Side-chain requirements for a nanobody against a Paenibacillus nuclear transport factor 2 family protein

The site posed a problem of mixed chemistry. Helix, loop and strand residues placed charged and hydrogen-bonding groups beside aliphatic and aromatic ones, so a binder had to cover nonpolar surface while accommodating the polar groups around it. The target was a nuclear transport factor 2 family protein from Paenibacillus, possibly a single domain of it, and the binder was a 120-residue nanobody.

Target sequence: MIEREQVIEKYFQSWIHKNNSILSQIFDPNIAYTECYGPEYHGLATITKWFDDWNTRGTVLVWTIKQFIHQGSMTAVEWYFKCEYESVLSLYII

Starting nanobody: QVQLQESGGGSVQAGGSLRLSCVASGSIGRIKRMDWYRQAPGKQRELVAGISNKGYIVYGDFVKGRFTISRDNAKNTVYLQMDSLKPEDTAVYYCAALVRYSEYDGYRYWGHGTQVTVSS

Folding the sequences together gives this model.
């Protein structure tokens, strides 16, 4: 598994374990992070706060990588996602 | 199936201590994390503390070092030591477990809850 794939897998596992301490190994301090149809977060500190806030009200139940697709400096990930947020079950397949 | 049974709740004076226990039974080998939540009347349920099967621990912001989560794997039990209790900590405390049976099959199980009441 190549380095960028390992970073993505660590990121997914950080949500399963609610492990905010690993985020500094995953994200550059100046990262720009955009949710689909949602806010954009700038910087590791902001992402960590979002991560912590979300995880007080939600739990990621499943986040499974199906495949990676690489093109130069870009990587796309196909995955399966299931979570509960404020006791409402959500399912995403992407 | 996983069953969760909380115990250790009760009434204490402000500044006092309680220790909650949650015993897991059933298909416990697939538990990925165990959490304590609380819910006061008229409020949304909120995370108090949690511990993953790999030992990662999280606390809610309001805890501020007053509570400690721990686990005894031999007894399939998670503990919440609550010290310096405040009237604001009055709530029903629930144990929850994240269970994954496969890559696509994950669920959350809840206990029945235990009442904690802190008098001023």
């Amino acid at each position: 598994m190549i380095e960028r794939e390992q970073v993505i897998e660590k990121y997914f596992q950080s949500w399963i374990h609610k492990n905010n301490s690993i985020l500094s190994q995953i994200f550059d301090p100046n990262i720009a992070y955009t949710e689909c149809y949602g806010p954009e977060y700038h910087g590791l500190a902001t992402i960590t706060k979002w991560f912590d806030d979300w995880n007080t009200r939600g739990t990621v139940l499943v986040w499974t990588i199906k495949q990676f697709i690489h093109q130069g400096s870009m990587t796309a990930v196909e995955w399966y996602f299931k979570c509960e947020y404020e006791s409402v079950l959500s399912l995403y397949i992407i | 199936q996983v069953q969760l049974q909380e115990s250790g709740g009760g009434s204490v004076q402000a500044g006092g201590s309680l220790r909650l226990s949650c015993v897991a039974s059933g298909s416990i080998g697939r538990i990925k994390r165990m959490d304590w939540y609380r819910q006061a009347p008229g409020k949304q349920r909120e995370l108090v503390a949690g511990i993953s099967n790999k030992g990662y621990i999280v606390y809610g912001d309001f805890v501020k070092g007053r509570f400690t989560i721990s686990r005894d794997n031999a007894k399939n039990t998670v503990y919440l030591q609550m010290d310096s209790l405040k009237p604001e900590d009055t709530a029903v405390y629930y144990c929850a477990a994240l269970v994954r049976y496969s890559e696509y099959d994950g669920y959350r199980y809840w206990g029945h809850g235990t009442q904690v009441t802190v008098s001023s």

All structures and binding effects reported here were computed, and none was measured in a laboratory. Residues were numbered sequentially along each chain, without an antibody numbering scheme. Every mutation was made in the nanobody, and each trial was compared with the best design so far, called the incumbent.

Trial 1. R108Y replaced a CDR3 arginine that hydrogen-bonded to target T59, lay against T59 and E84, and sat near the like charge of target K18. Upon this mutation, the complex was predicted to form more readily, and the variant became the incumbent. Y108 gave up the hydrogen bond but rested on T59, L61 and E84. Relief of charge repulsion and added cover for L61 may have outweighed the loss.

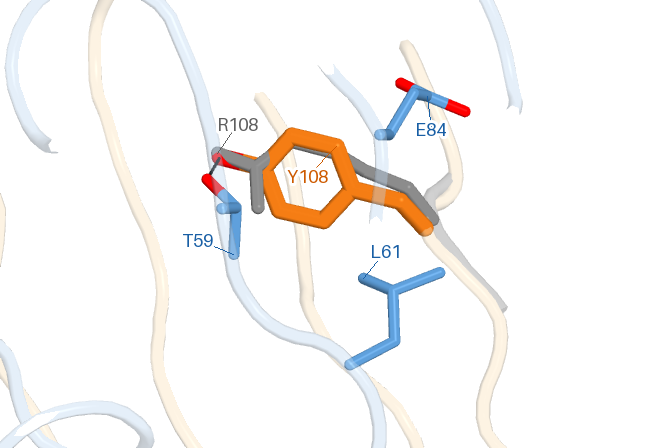
R108Y is shown with target T59, L61 and E84, with the old side chain in gray, the new one in orange and target residues in blue. These views use one predicted model apiece and draw its polar contacts as dashes; the discussion ignores those that don't recur across predictions.

Trial 2. K54A shortened a CDR2 lysine that rested against target H17. The computed call for binding was flat, and the incumbent was retained. A54 only grazed H17, which suggested that the lysine's contact and charge contributed little.

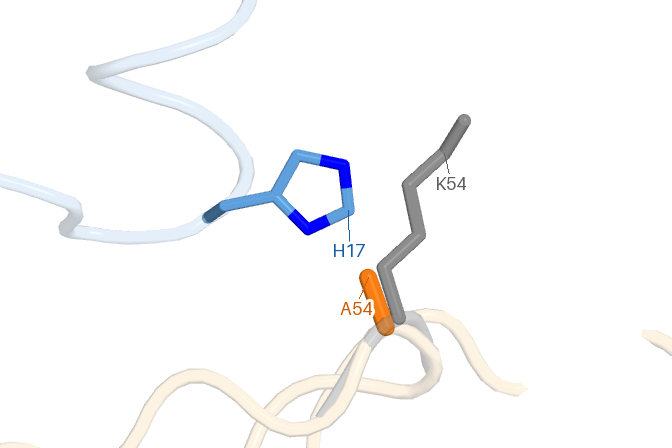
K54A is shown with target H17.

Trial 3. Y56T exchanged a CDR2 tyrosine, which lay across target H17 and N19, for a small branched residue. Under this variant, the modelled interaction was strongly disfavoured, and the mutation was dropped. No reliable binding geometry emerged. Threonine retained a hydroxyl but probably lacked the reach and flat surface needed to span those residues.

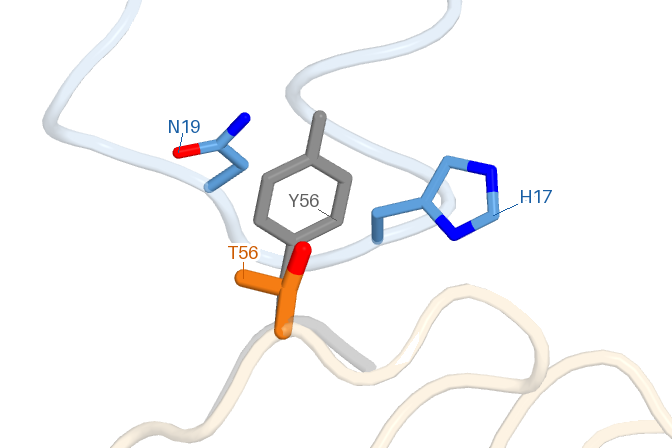
Y56T is shown on the earlier design's pose, with target H17 and N19.

Trial 4. L98V trimmed a CDR3 leucine that contacted target L61. Grafting it onto the incumbent left the predicted grip about unchanged, so leucine stayed. V98 still met L61, and nanobody Y56 gained a hydrogen bond to target N19. A shorter nonpolar side chain appeared sufficient here.

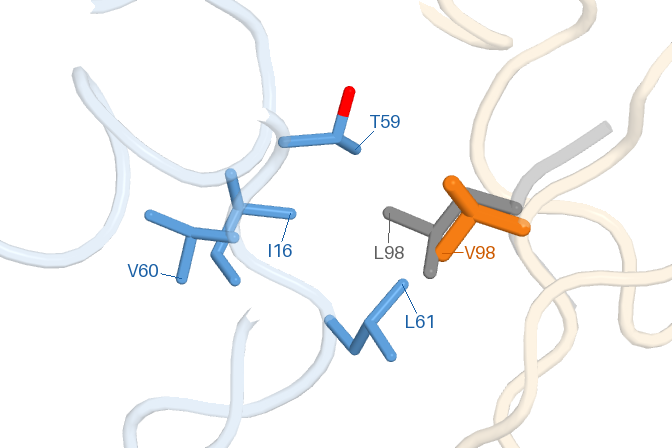
L98V is shown with target I16, T59, V60 and L61.

Trial 5. Y56D put a carboxylate in place of the ring that covered target H17 and N19. In predicted binding, the advantage went to the incumbent, which was kept. The variant could not be placed with confidence. Its setback was smaller than that of Y56T, but aspartate likewise seemed unable to replace the broad ring contact.

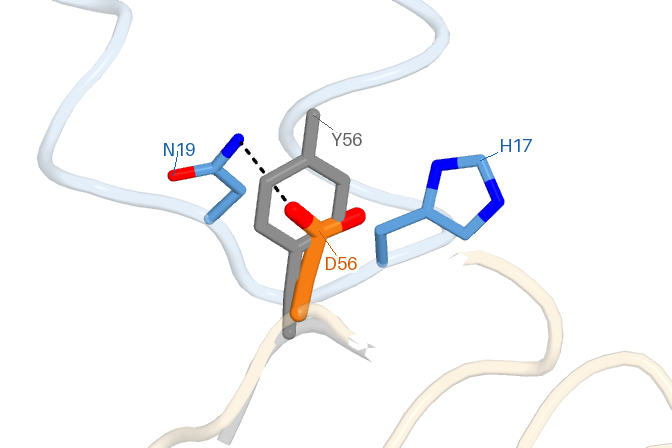
Y56D is shown with target H17 and N19.

Trial 6. Y56H offered target H17 and N19 a smaller, more polar ring than the tyrosine they had contacted. With this mutation, the complex was predicted to form much less readily, and tyrosine remained. The binding orientation was uncertain. Aromaticity alone was apparently insufficient, and the size of tyrosine or the reach of its hydroxyl may have mattered.

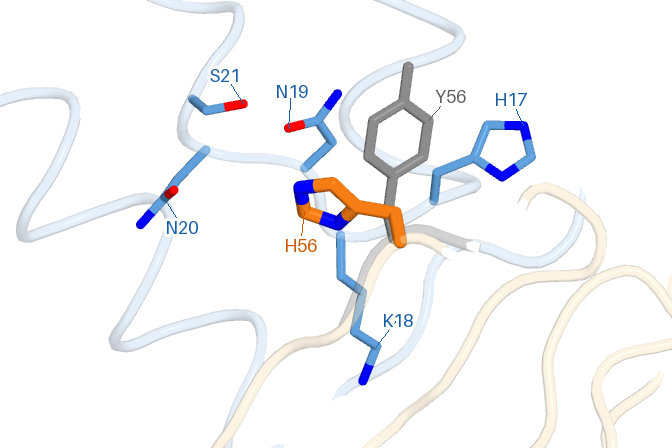
Y56H is shown on the earlier design's pose, with target H17, K18, N19, N20 and S21.

Trial 7. L98Q introduced an amide where the CDR3 leucine met target L61. The prediction put binding sharply down, and the variant was discarded. No dependable model of the complex was obtained. Glutamine extends further than leucine or valine, and its polar tip may have fitted poorly at that distance from the backbone.

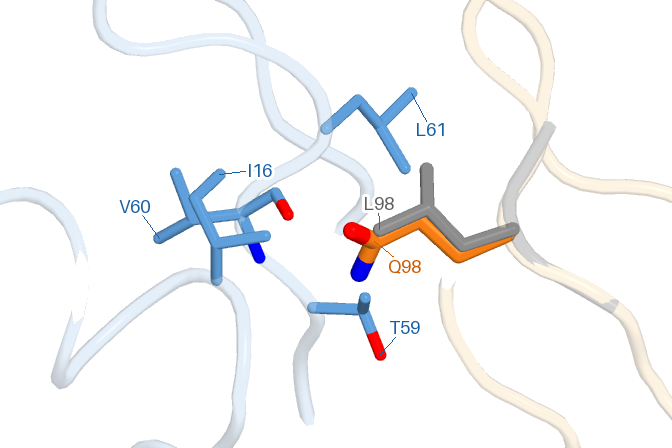
L98Q is shown on the earlier design's pose, with target I16, T59, V60 and L61.

Trial 8. Y104D replaced the CDR3 tyrosine that lay against target Y80. Interaction was predicted to be heavily disfavoured under this variant, leaving the incumbent in place. The nanobody found no well-defined position on the target. A short, strongly hydrated carboxylate was probably a poor substitute for contact between aromatic rings.

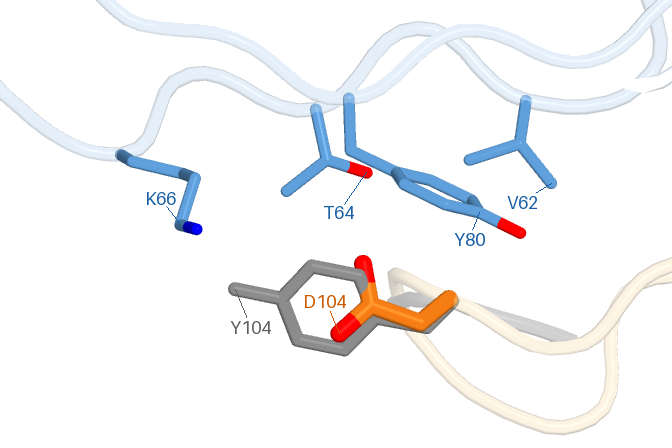
Y104D is shown on the earlier design's pose, with target V62, T64, K66 and Y80.

Trial 9. Y108Q changed the CDR3 tyrosine that rested on target T59, L61 and E84. Adding it to the incumbent improved the predicted grip, and the variant was carried forward. Q108 no longer covered L61, but it stayed against T59 and hydrogen-bonded to both T59 and E84. A neutral amide plausibly satisfied these polar groups without restoring the original arginine's repulsion from target K18.

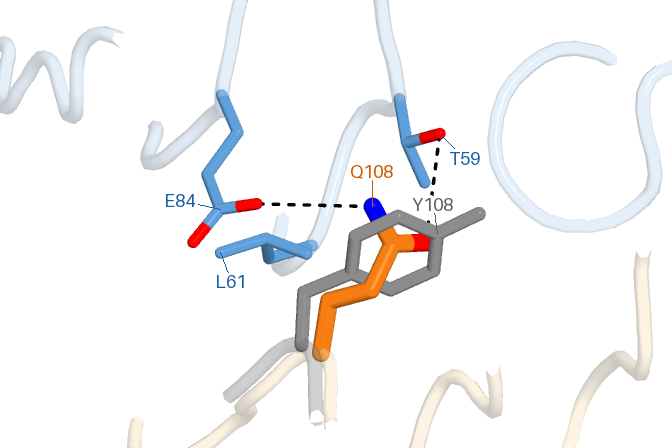
Y108Q is shown with target T59, L61 and E84.

Trial 10. K32M+L98N+G106A altered CDR1 and CDR3 together. K32 had grazed target H17, L98 had contacted target L61, and the backbone of G106 had hydrogen-bonded to target K82. Against the incumbent, the predicted advantage went to the variant, which replaced it.

M32 lightly touched target I16 and H17. N98 stayed against L61 and hydrogen-bonded to target T59, while A106 kept the bond to K82 and added contact with L61. Elsewhere, framework Y37 lost its hydrogen bonds to target K18 and T59, and nanobody Q108 lost its bond to T59. Asparagine, being shorter than glutamine, may have positioned its amide better, and the alanine methyl may have helped bury L61. None of the mutations was tested alone, however, so the gain belonged to the set.

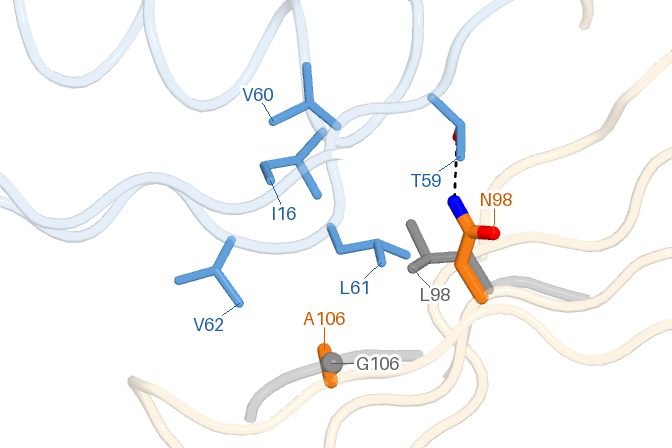
L98N and G106A are shown with target I16, T59, V60, L61 and V62.

Trial 11. N53K lengthened a CDR2 residue that made only marginal contact with target H17 and gave it a positive charge. Complex formation was predicted to occur much less readily, and the mutation was rejected. K53 had no consistent contact with the target, so the contacts did not explain the loss. An effect on the shape of CDR2 was one possibility.

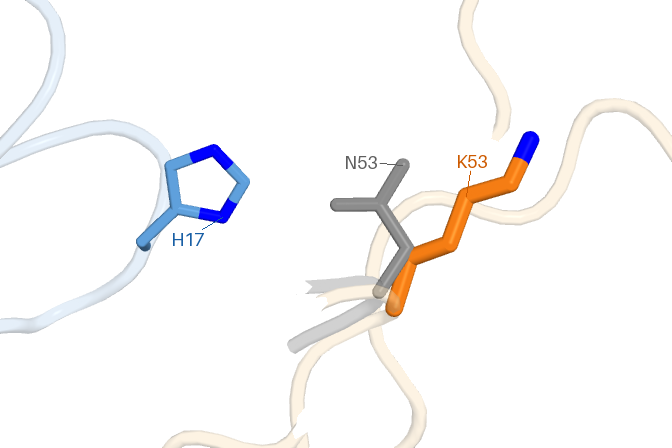
N53K is shown with target H17.

Trial 12. R33D reversed the charge of a CDR1 arginine that hydrogen-bonded to the backbone of target H17 and lay against target K18, despite their like charges. The computed call was a steep fall in binding, and arginine was kept. No trustworthy arrangement of the complex resulted. Although aspartate complemented K18 in charge, it was short and could not donate a side-chain hydrogen bond to the backbone, which probably mattered more.

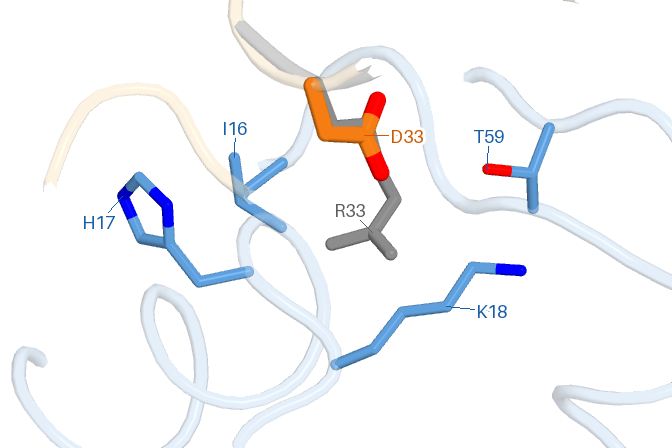
R33D is shown on the earlier design's pose, with target I16, H17, K18 and T59.

Trial 13. R33Y placed a neutral aromatic residue where the same arginine engaged target K18 and the H17 backbone. Under this variant, the predicted interaction was strongly disfavoured, and the incumbent stood. The docking was again unresolved. Bulk and a hydroxyl donor apparently could not reproduce the geometry of a flexible chain ending in a guanidinium group.

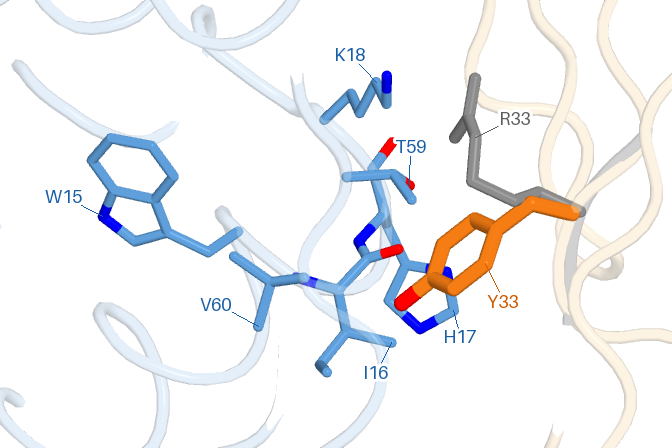
R33Y is shown on the earlier design's pose, with target W15, I16, H17, K18, T59 and V60.

Trial 14. M32V+A106T+Y107R changed one CDR1 residue and two in CDR3. M32 had skimmed target I16 and H17, A106 had contacted target L61 and bonded through its backbone to target K82, and Y107 had lightly touched L61 and K82. Grafting the set onto the incumbent greatly loosened the predicted grip, and it was not adopted. The complex had no reliable geometry. Crowding by T106 or repulsion between R107 and K82 was conceivable, but the effects of the mutations could not be separated.

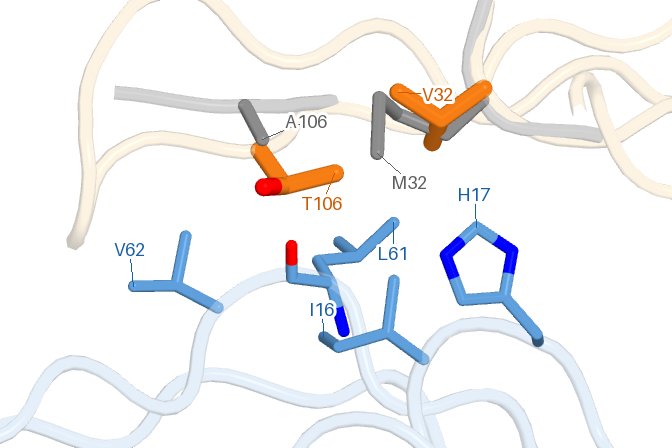
A106T and M32V are shown on the earlier design's pose, with target I16, H17, L61 and V62.

Trial 15. Q108T shortened the CDR3 glutamine, which by then only brushed target T59, L61 and E84. The comparison of predicted binding favoured the incumbent, so glutamine stayed. T108 hydrogen-bonded to E84, while nanobody Y56 gained a bond to target N19 and nanobody V58 gained contact with target K18. However, the bond from nanobody N98 to T59 disappeared. Position 108 may therefore have acted partly through the arrangement of nearby side chains, and the added contacts did not compensate.

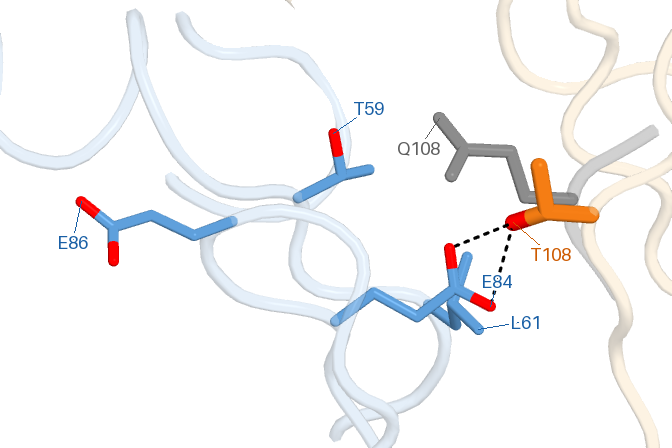
Q108T is shown with target T59, L61, E84 and E86.

Trial 16. Y107W enlarged a CDR3 ring at the fringe of target L61 and K82. The complex was predicted to form about as readily as before, and the incumbent was retained. W107 remained just as peripheral, although nanobody Q108 settled against L61. The extra ring surface appeared to find little of the target to cover.

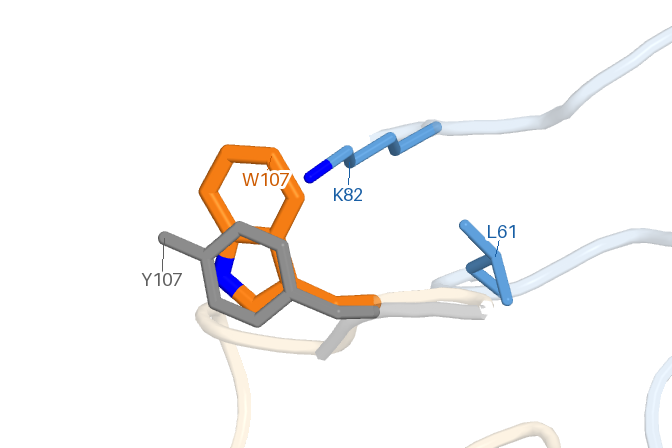
Y107W is shown with target L61 and K82.

Trial 17. Y104R substituted arginine for the CDR3 tyrosine, which now rested on both target T64 and Y80. Predicted binding was far down, and the mutation was discarded. The variant yielded no credible placement. Since both charges had fared badly here, loss of the tyrosine ring was the simplest shared explanation.

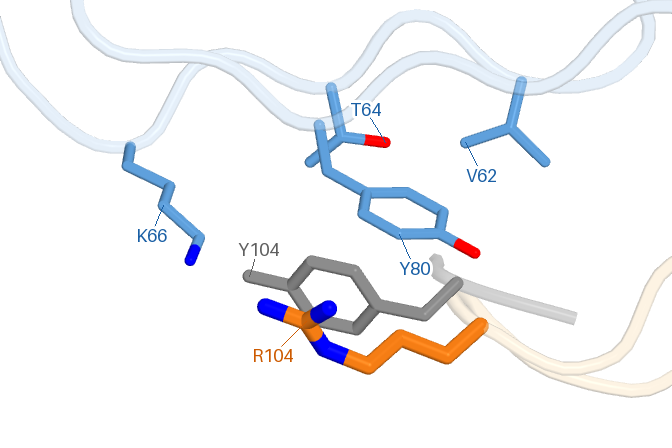
Y104R is shown on the earlier design's pose, with target V62, T64, K66 and Y80.

Trial 18. K54T put a branched residue in place of the CDR2 lysine lying against target H17. The modelled interaction was disfavoured under this variant, and lysine remained. T54 still contacted H17, and nanobody R33 gained contact with it, so the contacts left the decline unexplained. Because alanine had been tolerated in an earlier incumbent, branching near the loop backbone was a likelier cause than loss of charge.

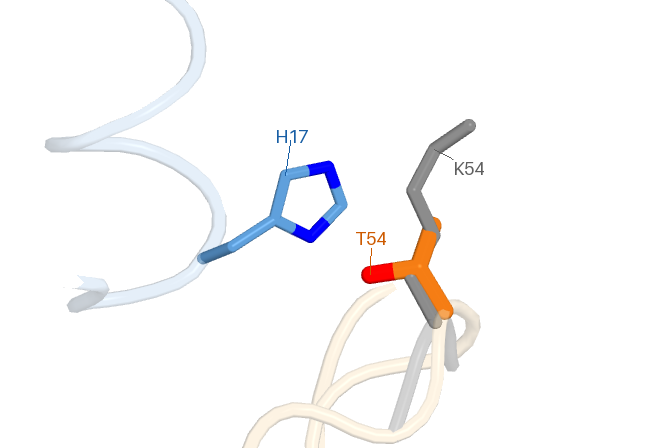
K54T is shown with target H17.

Trial 19. R33I+N53G+N98G reached all three CDRs. R33 had engaged target K18 and the backbone of target H17, N53 had grazed H17, and N98 had contacted target L61 and hydrogen-bonded to target T59. Introducing the set severely loosened the predicted grip, and the incumbent was kept. No binding mode could be assigned with confidence. Loss of R33 was consistent with the earlier single mutations there, but the glycines also removed side chains and could have made their loops more flexible.

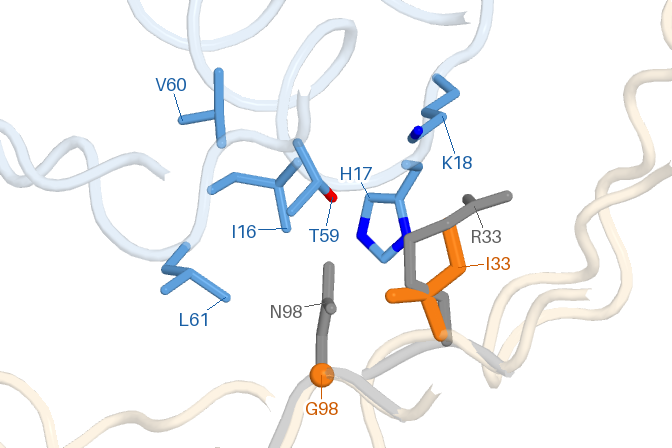
R33I and N98G are shown on the earlier design's pose, with target I16, H17, K18, T59, V60 and L61.

The best design overall came from trial 10 and differed from the start by K32M+L98N+G106A+R108Q. Its predicted binding was far better than that of the starting nanobody, although its interface was modelled with only moderate confidence.

Final nanobody: QVQLQESGGGSVQAGGSLRLSCVASGSIGRIMRMDWYRQAPGKQRELVAGISNKGYIVYGDFVKGRFTISRDNAKNTVYLQMDSLKPEDTAVYYCAANVRYSEYDAYQYWGHGTQVTVSS

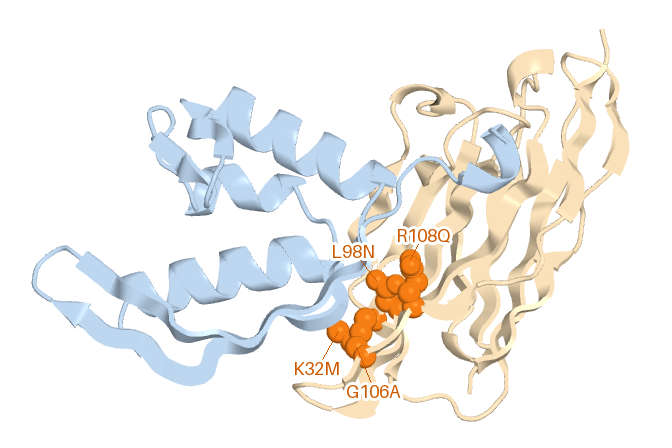
The whole final complex is shown with the target in pale blue, the nanobody in pale orange and the side chains that differ from the start as orange spheres.

Around target H17, K18 and N19, the predictions favoured arginine at nanobody position 33, donating a hydrogen bond to the H17 backbone, and tyrosine at 56, spanning H17 and N19. Nanobody S52 also hydrogen-bonded to H17, and framework L47 made a backbone hydrogen bond with target T56, though neither was varied. Lysine or alanine served at 54, and asparagine was preferred to lysine at 53.

Along the target's strands, the predictions favoured tyrosine at nanobody position 104, against T64 and Y80, and a compact residue at 98, beside L61. Leucine and valine were comparable there, while asparagine, bonded to target T59, belonged to the best combination along with alanine at 106 and methionine at 32. Position 108 was best served by neutral, polar glutamine, and 107 accepted tyrosine or tryptophan. CDR3 was also held by hydrogen bonds from R100 to the target L61 backbone, and from the backbones of E103 and A106 to target T64 and K82, respectively.

The predictions argued against replacing nanobody R33 merely to relieve its like-charge contact, shrinking Y56, or putting either charge at 104. They also disfavoured glutamine at 98, threonine at 54, and arginine or threonine at 108.